# Mutating a minibinder against pyridoxamine 5'-phosphate oxidase

The target was pyridoxamine 5'-phosphate oxidase from Actinomycetes.

Target sequence: MTDEEVRAFLTDQMTVNCATAGRNGRPHLVSLWYVSVGDELHGWTYARSQKARNLERDPRATLLVEDGVQYHELRGVMMECDVEFVRGDELIELAVSLFARYAGTGPEVREMIEKQAPKRVGLRFRPTRIVSWDHRKLGGVY

Starting binder: QPMSEELLEKAEKFQEMYAFIKENGEDDPLADDLLEKIENAYLDIIKENPEHREELLSMFIAMIQS

Predicted starting complex, target first:
């Protein structure tokens, strides 16, 4: 994919698979909501979750977004990322943008976000390496 | 329009799982990751059922703040 195609693909997708390094080198792998902001992906998570604890120790994540069922329709983006934690008012605005994307907006949603914020942390994923594929460009050749 | 019995049962099952993990997984970082998986799966239900978004979202908010 071109850089523009990668950006469009990430904007259209909803969840990302997030791999973090565990204490003994064992990967921890879970799905995460995200929103695209410039060249970054932003998410939020429980501050005491295994993924957040792994990132406190080693702030590197590998992200995978993929789509398609048939082999000739497969698309994906893999990103090696540095991760920054977001807290306070910036966390609240990040979470508002996440919920607007998936569930909607309004004062009830903001109030819920504000009550949850002390237990959560925002994640800014900054890609250092991007790999992409689009089998639709192969013309049916596998 | 009222939610189907099938949709209500699905939402209630997520609430039951969420409550169980919250009660039994306190202080376990893997439990927090599981709670997030349930939250995300519930929000997928909201996205898939836009005609019921407000009611499902109210149930979601009650679930995570319980």
């Amino acid at each position: 994919m071109t850089d523009e195609e990668v950006r469009a693909f990430l904007t259209d997708q909803m969840t990302v698979n997030c791999a973090t390094a565990g204490r003994n080198g064992r990967p921890h792998l879970v799905s995460l909501w995200y929103v695209s902001v410039g060249d970054e992906l932003h998410g939020w998570t429980y501050a005491r979750s295994q993924k957040a604890r792994n990132l406190e120790r080693d702030p590197r994540a590998t992200l995978l977004v993929e789509d398609g069922v048939q082999y000739h329709e497969l698309r994906g983006v893999m990103m090696e990322c540095d991760v920054e934690f977001v807290r306070g008012d910036e966390l609240i605005e990040l979470a508002v943008s996440l919920f607007a994307r998936y569930a909607g907006t309004g004062p009830e949603v903001r109030e819920m976000i504000e009550k949850q914020a002390p237990k959560r942390v925002g994640l800014r994923f900054r890609p250092t390496r991007i790999v992409s594929w689009d089998h639709r460009k192969l013309g049916g050749v596998y | 329009q009222p939610m189907s019995e099938e949709l209500l049962e699905k939402a209630e099952k997520f609430q039951e799982m969420y409550a169980f993990i919250k009660e039994n997984g306190e202080d376990d970082p893997l439990a927090d990751d599981l709670l997030e998986k349930i939250e995300n799966a519930y929000l997928d239900i909201i996205k898939e059922n836009p005609e019921h978004r407000e009611e499902l979202l109210s149930m979601f908010i009650a679930m995570i703040q319980s």

Every structure and binding outcome here was computed, and nothing was measured.

## 1. Tyr18→Leu/Asp33→Thr

The binder's Tyr18 hydrogen-bonded to the target's Tyr46, while Asp33 hydrogen-bonded to target His28 and the Gln50 backbone and formed a salt bridge with Lys51. Carrying both mutations, the binder was predicted to attach far less firmly than the starting design, which remained the incumbent.

The mutant could not be placed reliably on the target. Leucine has no hydroxyl and threonine no charge, so either lost interaction could have been responsible.

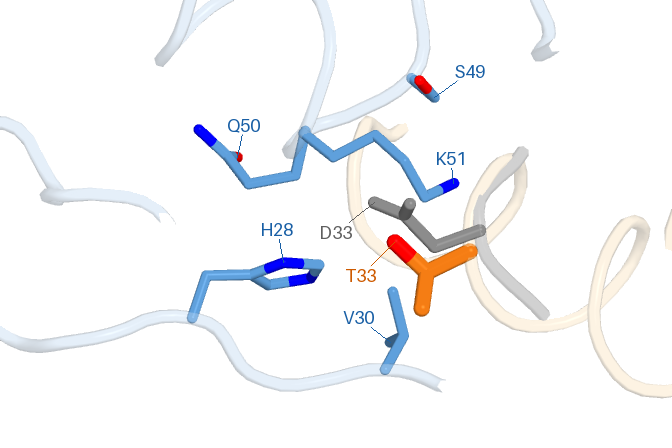
Asp33→Thr laid onto the earlier pose near target His28, Gln50 and Lys51, with the old side chain gray, the new one orange and target residues blue. Each close-up shows one of several predicted models, with close polar atoms joined by dashes; the text counts only contacts that most of the models share.

## 2. Asp32→His/Ile46→Leu

In the binder's second helix, Asp32 lay against target Tyr46 and Ser49, and Ile46 against Ala103. Versus the incumbent, this mutant was predicted to be the stronger binder, and it took over.

His32 kept both neighbors and added target Arg48, whereas Leu46 only grazed Tyr102 and Ala103. Binder Leu35 also met target Tyr46, though Leu43 left Phe99. The histidine ring's broader surface was a plausible reason, but this pair could not separate the mutations.

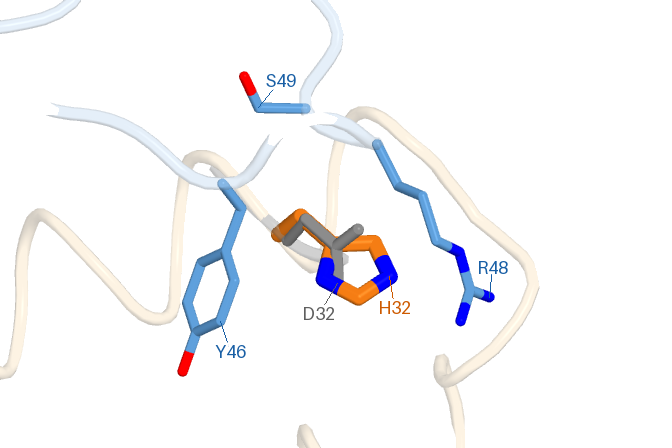
Asp32→His beside target Tyr46, Arg48 and Ser49.

## 3. Asn40→Met

Asn40, midway along the binder's second helix, touched only target Trp33. Judged against the incumbent, the mutant's predicted hold was firmer, so Met40 was carried forward.

Methionine reached across the target's Thr15, Ser31, Leu32 and Trp33, and binder Leu43 regained Phe99. A long, flexible, nonpolar side chain probably covered this strand surface better than a short amide could.

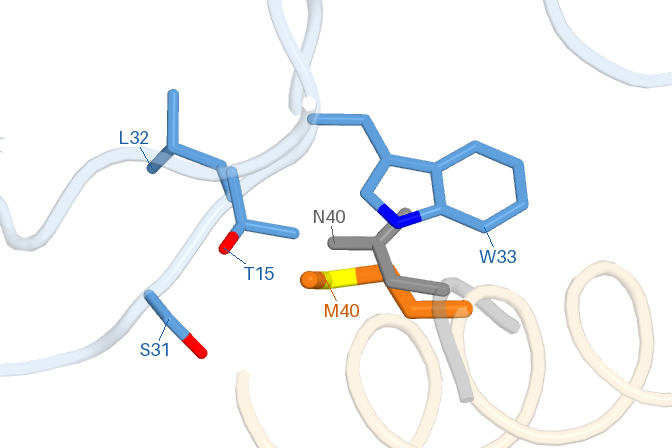
Asn40→Met with target Thr15, Ser31, Leu32 and Trp33.

## 4. Leu35→Ile/Phe60→Tyr

Binder Leu35 rested on target Tyr46, and Phe60, in the third helix, on target Phe99 and Met112. So here was the deal with this mutant: it was predicted to bind worse, and was dropped.

Ile35 still touched Tyr46, while Tyr60 kept Phe99 but lost Met112. A hydroxyl may have been unwelcome in that greasy patch, or the β-branched isoleucine may have suited the helix less well.

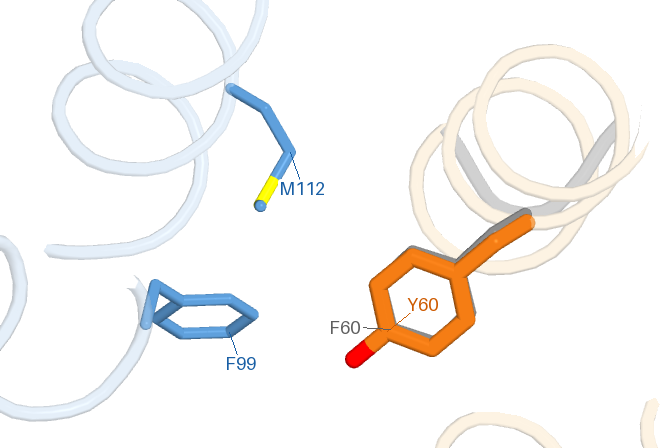
Phe60→Tyr near target Phe99 and Met112.

## 5. Glu36→Lys/Glu39→Gln

Binder Glu36 hydrogen-bonded to target Thr45 and the Tyr46 backbone and paired with Lys51. Glu39 hydrogen-bonded to target Tyr46 and paired with Arg120. With these mutations, the binder was expected to attach far less firmly, and the incumbent stayed.

No trustworthy bound structure emerged. The likely cause was electrostatic, since both salt bridges lost their acid and a positive charge was introduced near target Lys51.

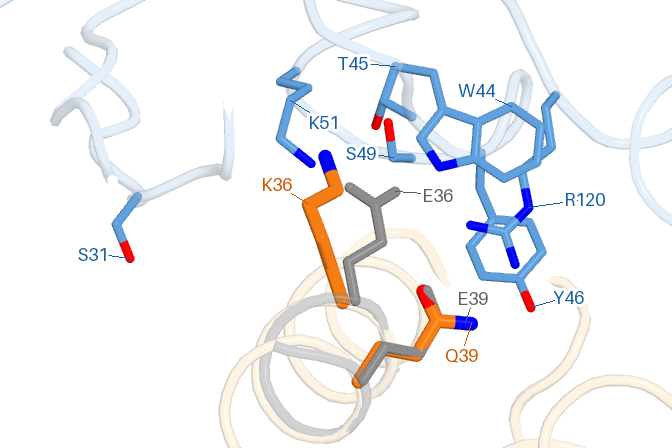
Glu36→Lys/Glu39→Gln laid onto the earlier pose near target Thr45, Tyr46, Lys51 and Arg120.

## 6. Leu30→Asn/Glu36→Arg

Binder Leu30 leaned on target Gln50, and Glu36 held its network with Thr45, Tyr46 and Lys51. Next to the incumbent, this mutant was predicted to be a far weaker binder, and it was discarded.

Again the model found no convincing placement. Both mutants with a base at binder position 36 had now fared badly, suggesting that the site needed an acid, although each carried a second mutation.

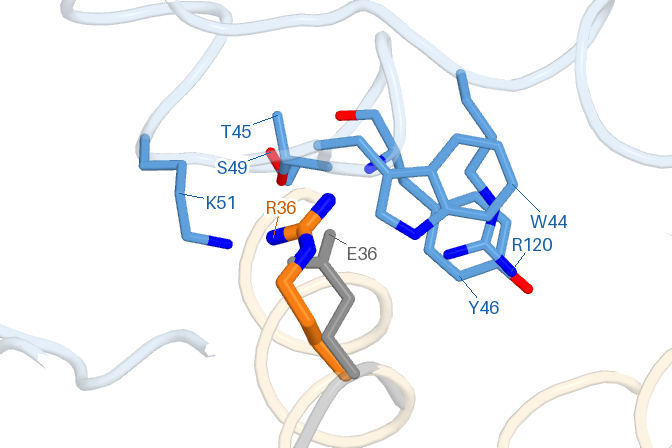
Glu36→Arg laid onto the earlier pose near target Thr45, Tyr46 and Lys51.

## 7. Glu26→Asp/Leu57→Tyr

Glu26, in a binder loop, hydrogen-bonded through its backbone to target Arg48, and Leu57 in the third helix met target Val109. Judged against the incumbent, the modelled hold was looser, so neither mutation was kept.

Asp26 added a salt bridge to Arg48 and Tyr57 added contact with Ala103, but binder Leu43 lost target Phe99. The bulky tyrosine may have disturbed nearby packing, though the contacts gave no clear explanation.

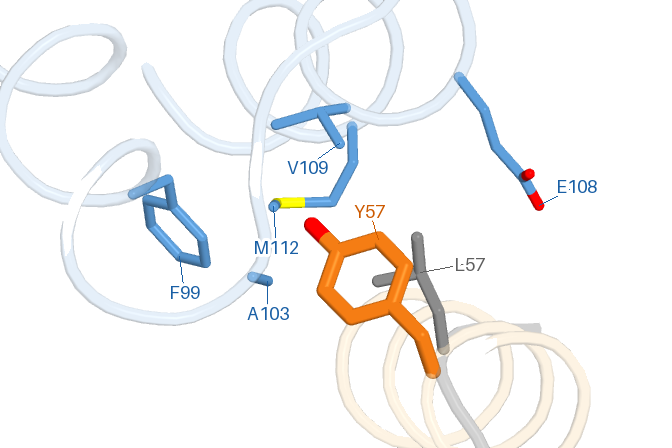
Leu57→Tyr near target Ala103 and Val109.

## 8. Met40→Ile/Leu43→Lys

Binder Met40 spanned target Thr15, Ser31, Leu32 and Trp33, while Leu43 sat against Trp33 and Phe99. The deal with this one was that it bound worse in the prediction, leaving the incumbent in place.

The shorter Ile40 missed Thr15, Lys43 traded Phe99 for Tyr102, and binder Glu39 lost its hydrogen bond to target Tyr46. Reduced reach and a charge among aromatic rings were both plausible costs.

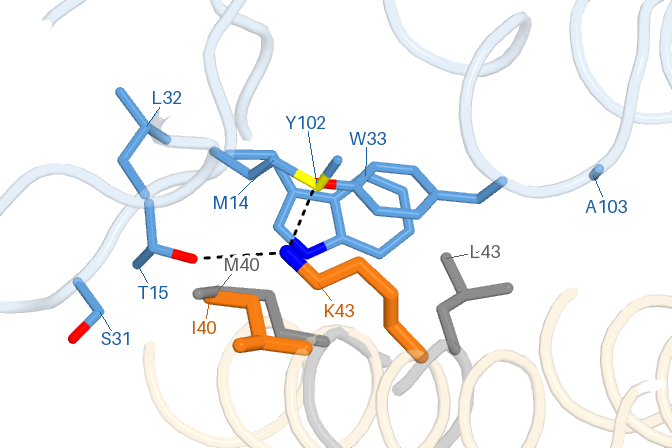
Met40→Ile/Leu43→Lys with target Thr15, Ser31, Leu32, Trp33 and Tyr102.

## 9. Asp33→Glu/Gln65→Leu

Binder Asp33 touched target Val30, hydrogen-bonded to His28 and the Gln50 backbone, and paired with Lys51. Gln65, near the binder's C-terminus, touched target Lys115. Carrying this pair, the binder was predicted to attach more firmly, and it became the incumbent.

Glu33 kept the salt bridge and the Gln50 bond, gave up the His28 hydrogen bond while still touching that residue, and gained Ser49 and a bond to the Lys51 backbone. Leu65 added Met112, though binder Leu43 slipped off Phe99. The longer acid, the extra nonpolar contact or both could have helped.

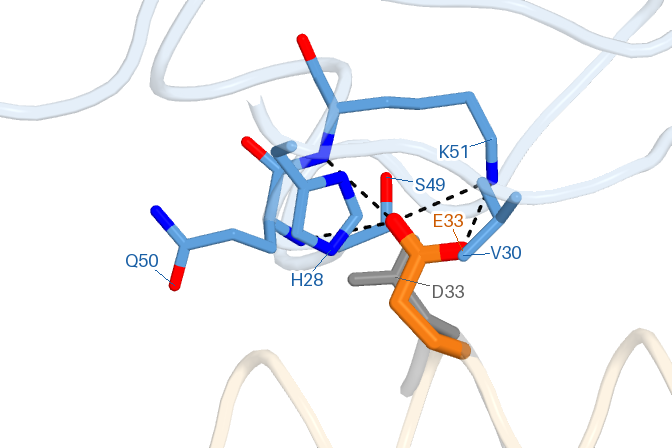
Asp33→Glu among target His28, Val30, Ser49, Gln50 and Lys51.

## 10. His32→Ser/Phe60→Tyr

Binder His32 lay against target Tyr46, Arg48 and Ser49, and Phe60 against Phe99 and Met112. Versus the incumbent, the mutant was probably the weaker binder by prediction, and it was set aside.

Ser32 lost Arg48, and binder Glu33 lost target Val30. Tyr60 kept both partners this time, so losing Met112 was not an inevitable effect of tyrosine. The smaller side chain at position 32 offered the more visible explanation.

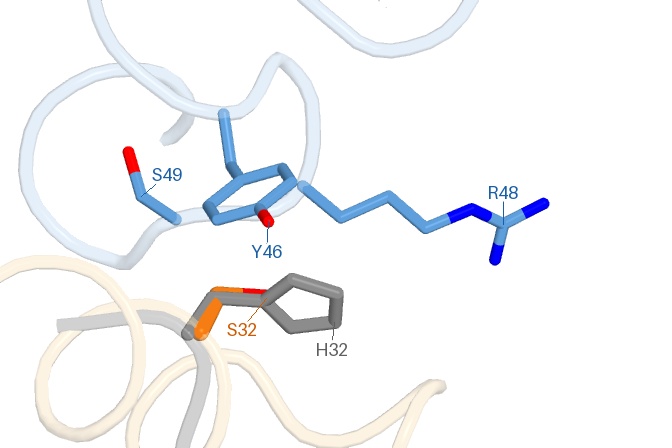
His32→Ser beside target Tyr46, Arg48 and Ser49.

## 11. His32→Ser

Here the binder's His32, with its contacts to target Tyr46, Arg48 and Ser49, was changed alone. Judged against the incumbent, the predicted hold was looser, and histidine stayed.

Serine again missed Arg48, and binder Leu30 left target Gln50. New contacts from binder Glu26 to Lys119 and Asp27 to Arg48 did not compensate. This isolated the value of histidine over serine, probably because its ring filled the space beside the target's Arg48 loop.

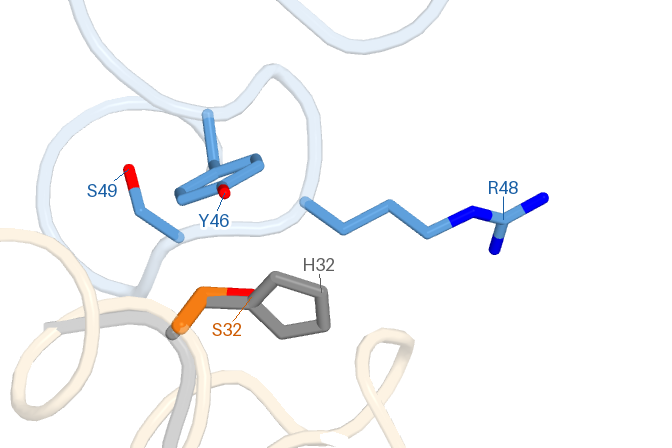
His32→Ser as a lone mutation, with target Tyr46, Arg48 and Ser49.

## 12. Pro29→Gly/Lys37→Arg

Pro29, at the start of the binder's second helix, touched target Gln50 and Arg53 and shared a backbone hydrogen bond with Gln50. Binder Lys37 just brushed target Ser31. Here was the deal: predicted binding was about the same, so the incumbent was retained.

Gly29 kept the backbone bond but lost the ring's contacts, while Arg37 hydrogen-bonded to Ser31. The effects may have cancelled, or both may have been small.

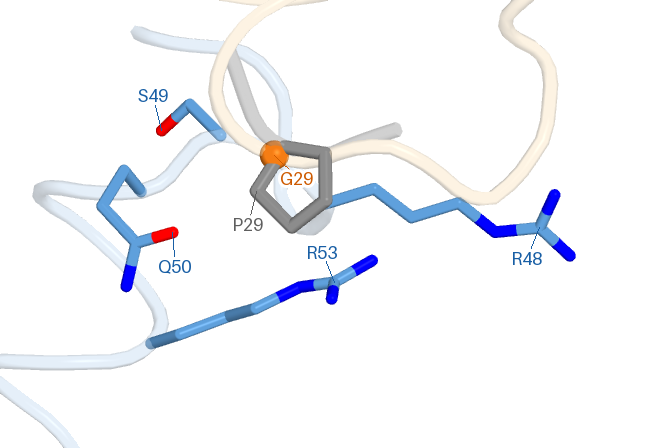
Pro29→Gly near target Gln50 and Arg53.

## 13. Leu46→Arg

Leu46, late in the binder's second helix, made only light contact with target Tyr102 and Ala103. Carrying arginine there, the binder was predicted to attach far less firmly, and the mutation was rejected.

The binder adopted a different pose, with Arg46 just skimming target Met14. A long, charged side chain may not have fitted where isoleucine and leucine had, or may have upset the binder's own helix packing.

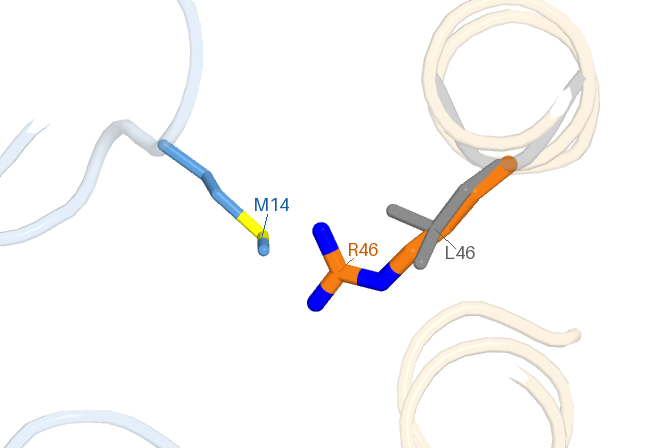
Leu46→Arg near target Met14, with the old binder laid onto the new pose.

## 14. Leu35→Tyr

The binder's Leu35 rested against target Tyr46. Compared with the incumbent, the mutant was computed to be a far weaker binder, so leucine stayed.

Tyr35 still touched Tyr46, binder Glu39 gained contact with it too, and binder Lys22 no longer sat close to the like-charged target Lys119. None of that explained the drop. The larger ring may have strained the fit, but this was only a guess.

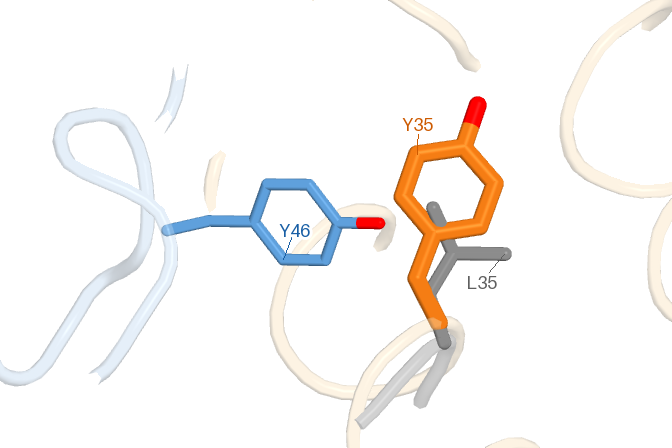
Leu35→Tyr next to target Tyr46.

## 15. Leu30→Arg

Binder Leu30, early in the second helix, touched target Gln50. Judged against the incumbent, the mutant's modelled hold was neither firmer nor looser, and it was not adopted.

Arg30 made no lasting contact with the target, so leucine's contact with Gln50 was apparently dispensable. That also made Glu36→Arg the likelier culprit in mutant 6, although asparagine at position 30 was never tested alone.

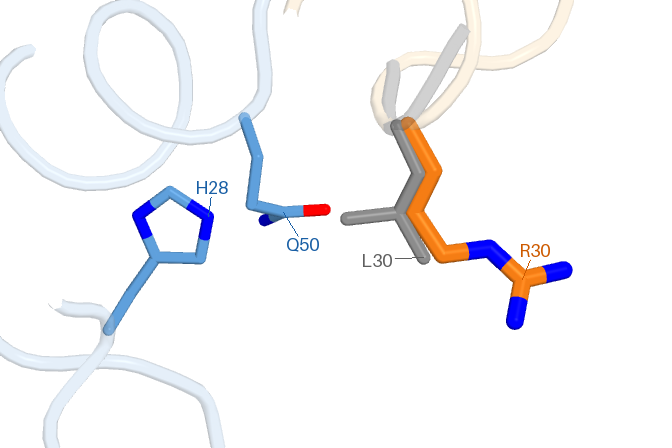
Leu30→Arg near target His28 and Gln50.

## 16. Asp27→Ser/Ile64→Val

Asp27, in the binder's loop, formed a salt bridge with target Arg48. Binder Ile64 lay against target Met112 and Gln116, with a backbone hydrogen bond to the latter. So the deal with this mutant was that predicted binding stayed about the same, and the incumbent stood.

Ser27 only grazed Arg48, while Val64 preserved isoleucine's contacts. Binder Ile61 gained target Val109, and Glu39 lost its hydrogen bond to Tyr46. The loop's salt bridge seemed to contribute little, unless the added packing offset its loss.

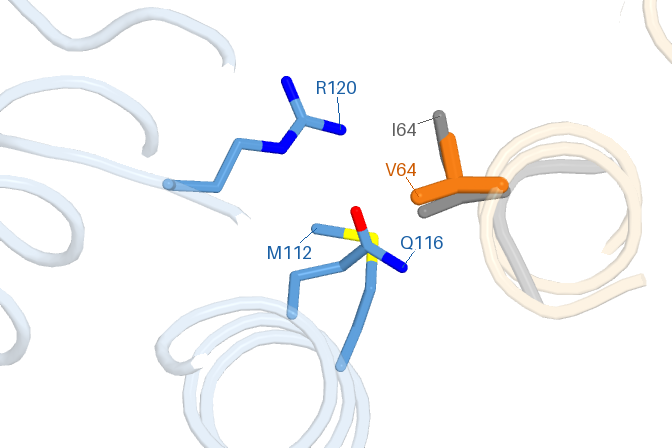
Ile64→Val with target Met112 and Gln116.

## 17. Glu26→Ile/His32→Ser

Binder Glu26 now only brushed target Arg48, while His32 contacted Tyr46, Arg48 and Ser49. Carrying both mutations, the binder was expected to attach less firmly, and neither was kept.

Ile26 stayed equally marginal, Ser32 lost Arg48, and binder Leu30 left Gln50. These losses matched those of His32→Ser alone, which was probably enough to account for the result.

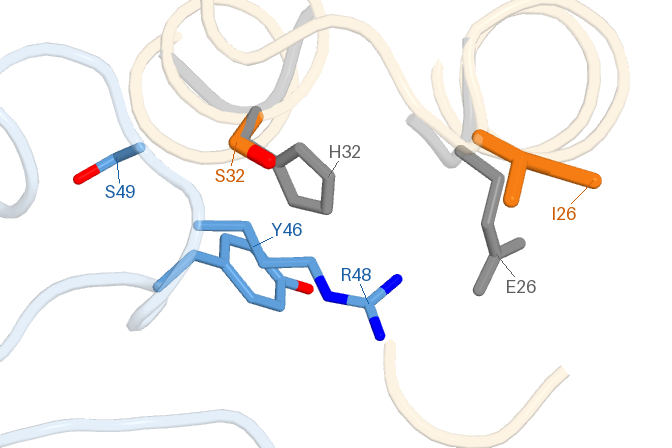
Glu26→Ile/His32→Ser near target Tyr46, Arg48 and Ser49.

## What this target wants from a binder

The best design was mutant 9, carrying Asp32→His/Asp33→Glu/Asn40→Met/Ile46→Leu/Gln65→Leu. It was predicted to bind far better than the starting design, with a confidently modelled interface.

Final binder: QPMSEELLEKAEKFQEMYAFIKENGEDDPLAHELLEKIEMAYLDILKENPEHREELLSMFIAMILS

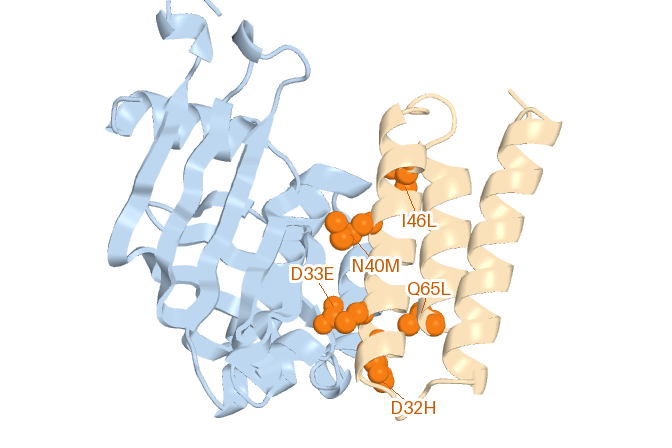
The final complex, with the target pale blue, the binder pale orange and side chains that differ from the start shown as orange spheres.

The predictions favored an acidic second helix facing the target's basic residues, with binder Glu33 and Glu36 at Lys51 and Glu39 at Arg120. Every mutant that removed one of these charges fared far worse, though always alongside another mutation. Around target Tyr46, the favored arrangement had the binder's Tyr18 making a hydrogen bond, leucine at 35, and a histidine at 32 large enough to reach Arg48.

The other half of the interface favored nonpolar side chains. Binder Met40, the only improvement made by a lone mutation, covered the strands around target Trp33, with Leu43 alongside. In the third helix, Leu57, Phe60, Ile61, Ile64 and Leu65 lined the target surface around Phe99, Val109 and Met112.

The predictions argued most directly against serine at binder position 32, tyrosine at 35 and arginine at 46. Evidence from paired mutations also counted against bases at 36 and, more tentatively, lysine at 43 and tyrosine at 57 or 60. Position 30 tolerated arginine, and positions 27, 29, 37 and 64 accepted the paired substitutions tried with little predicted effect.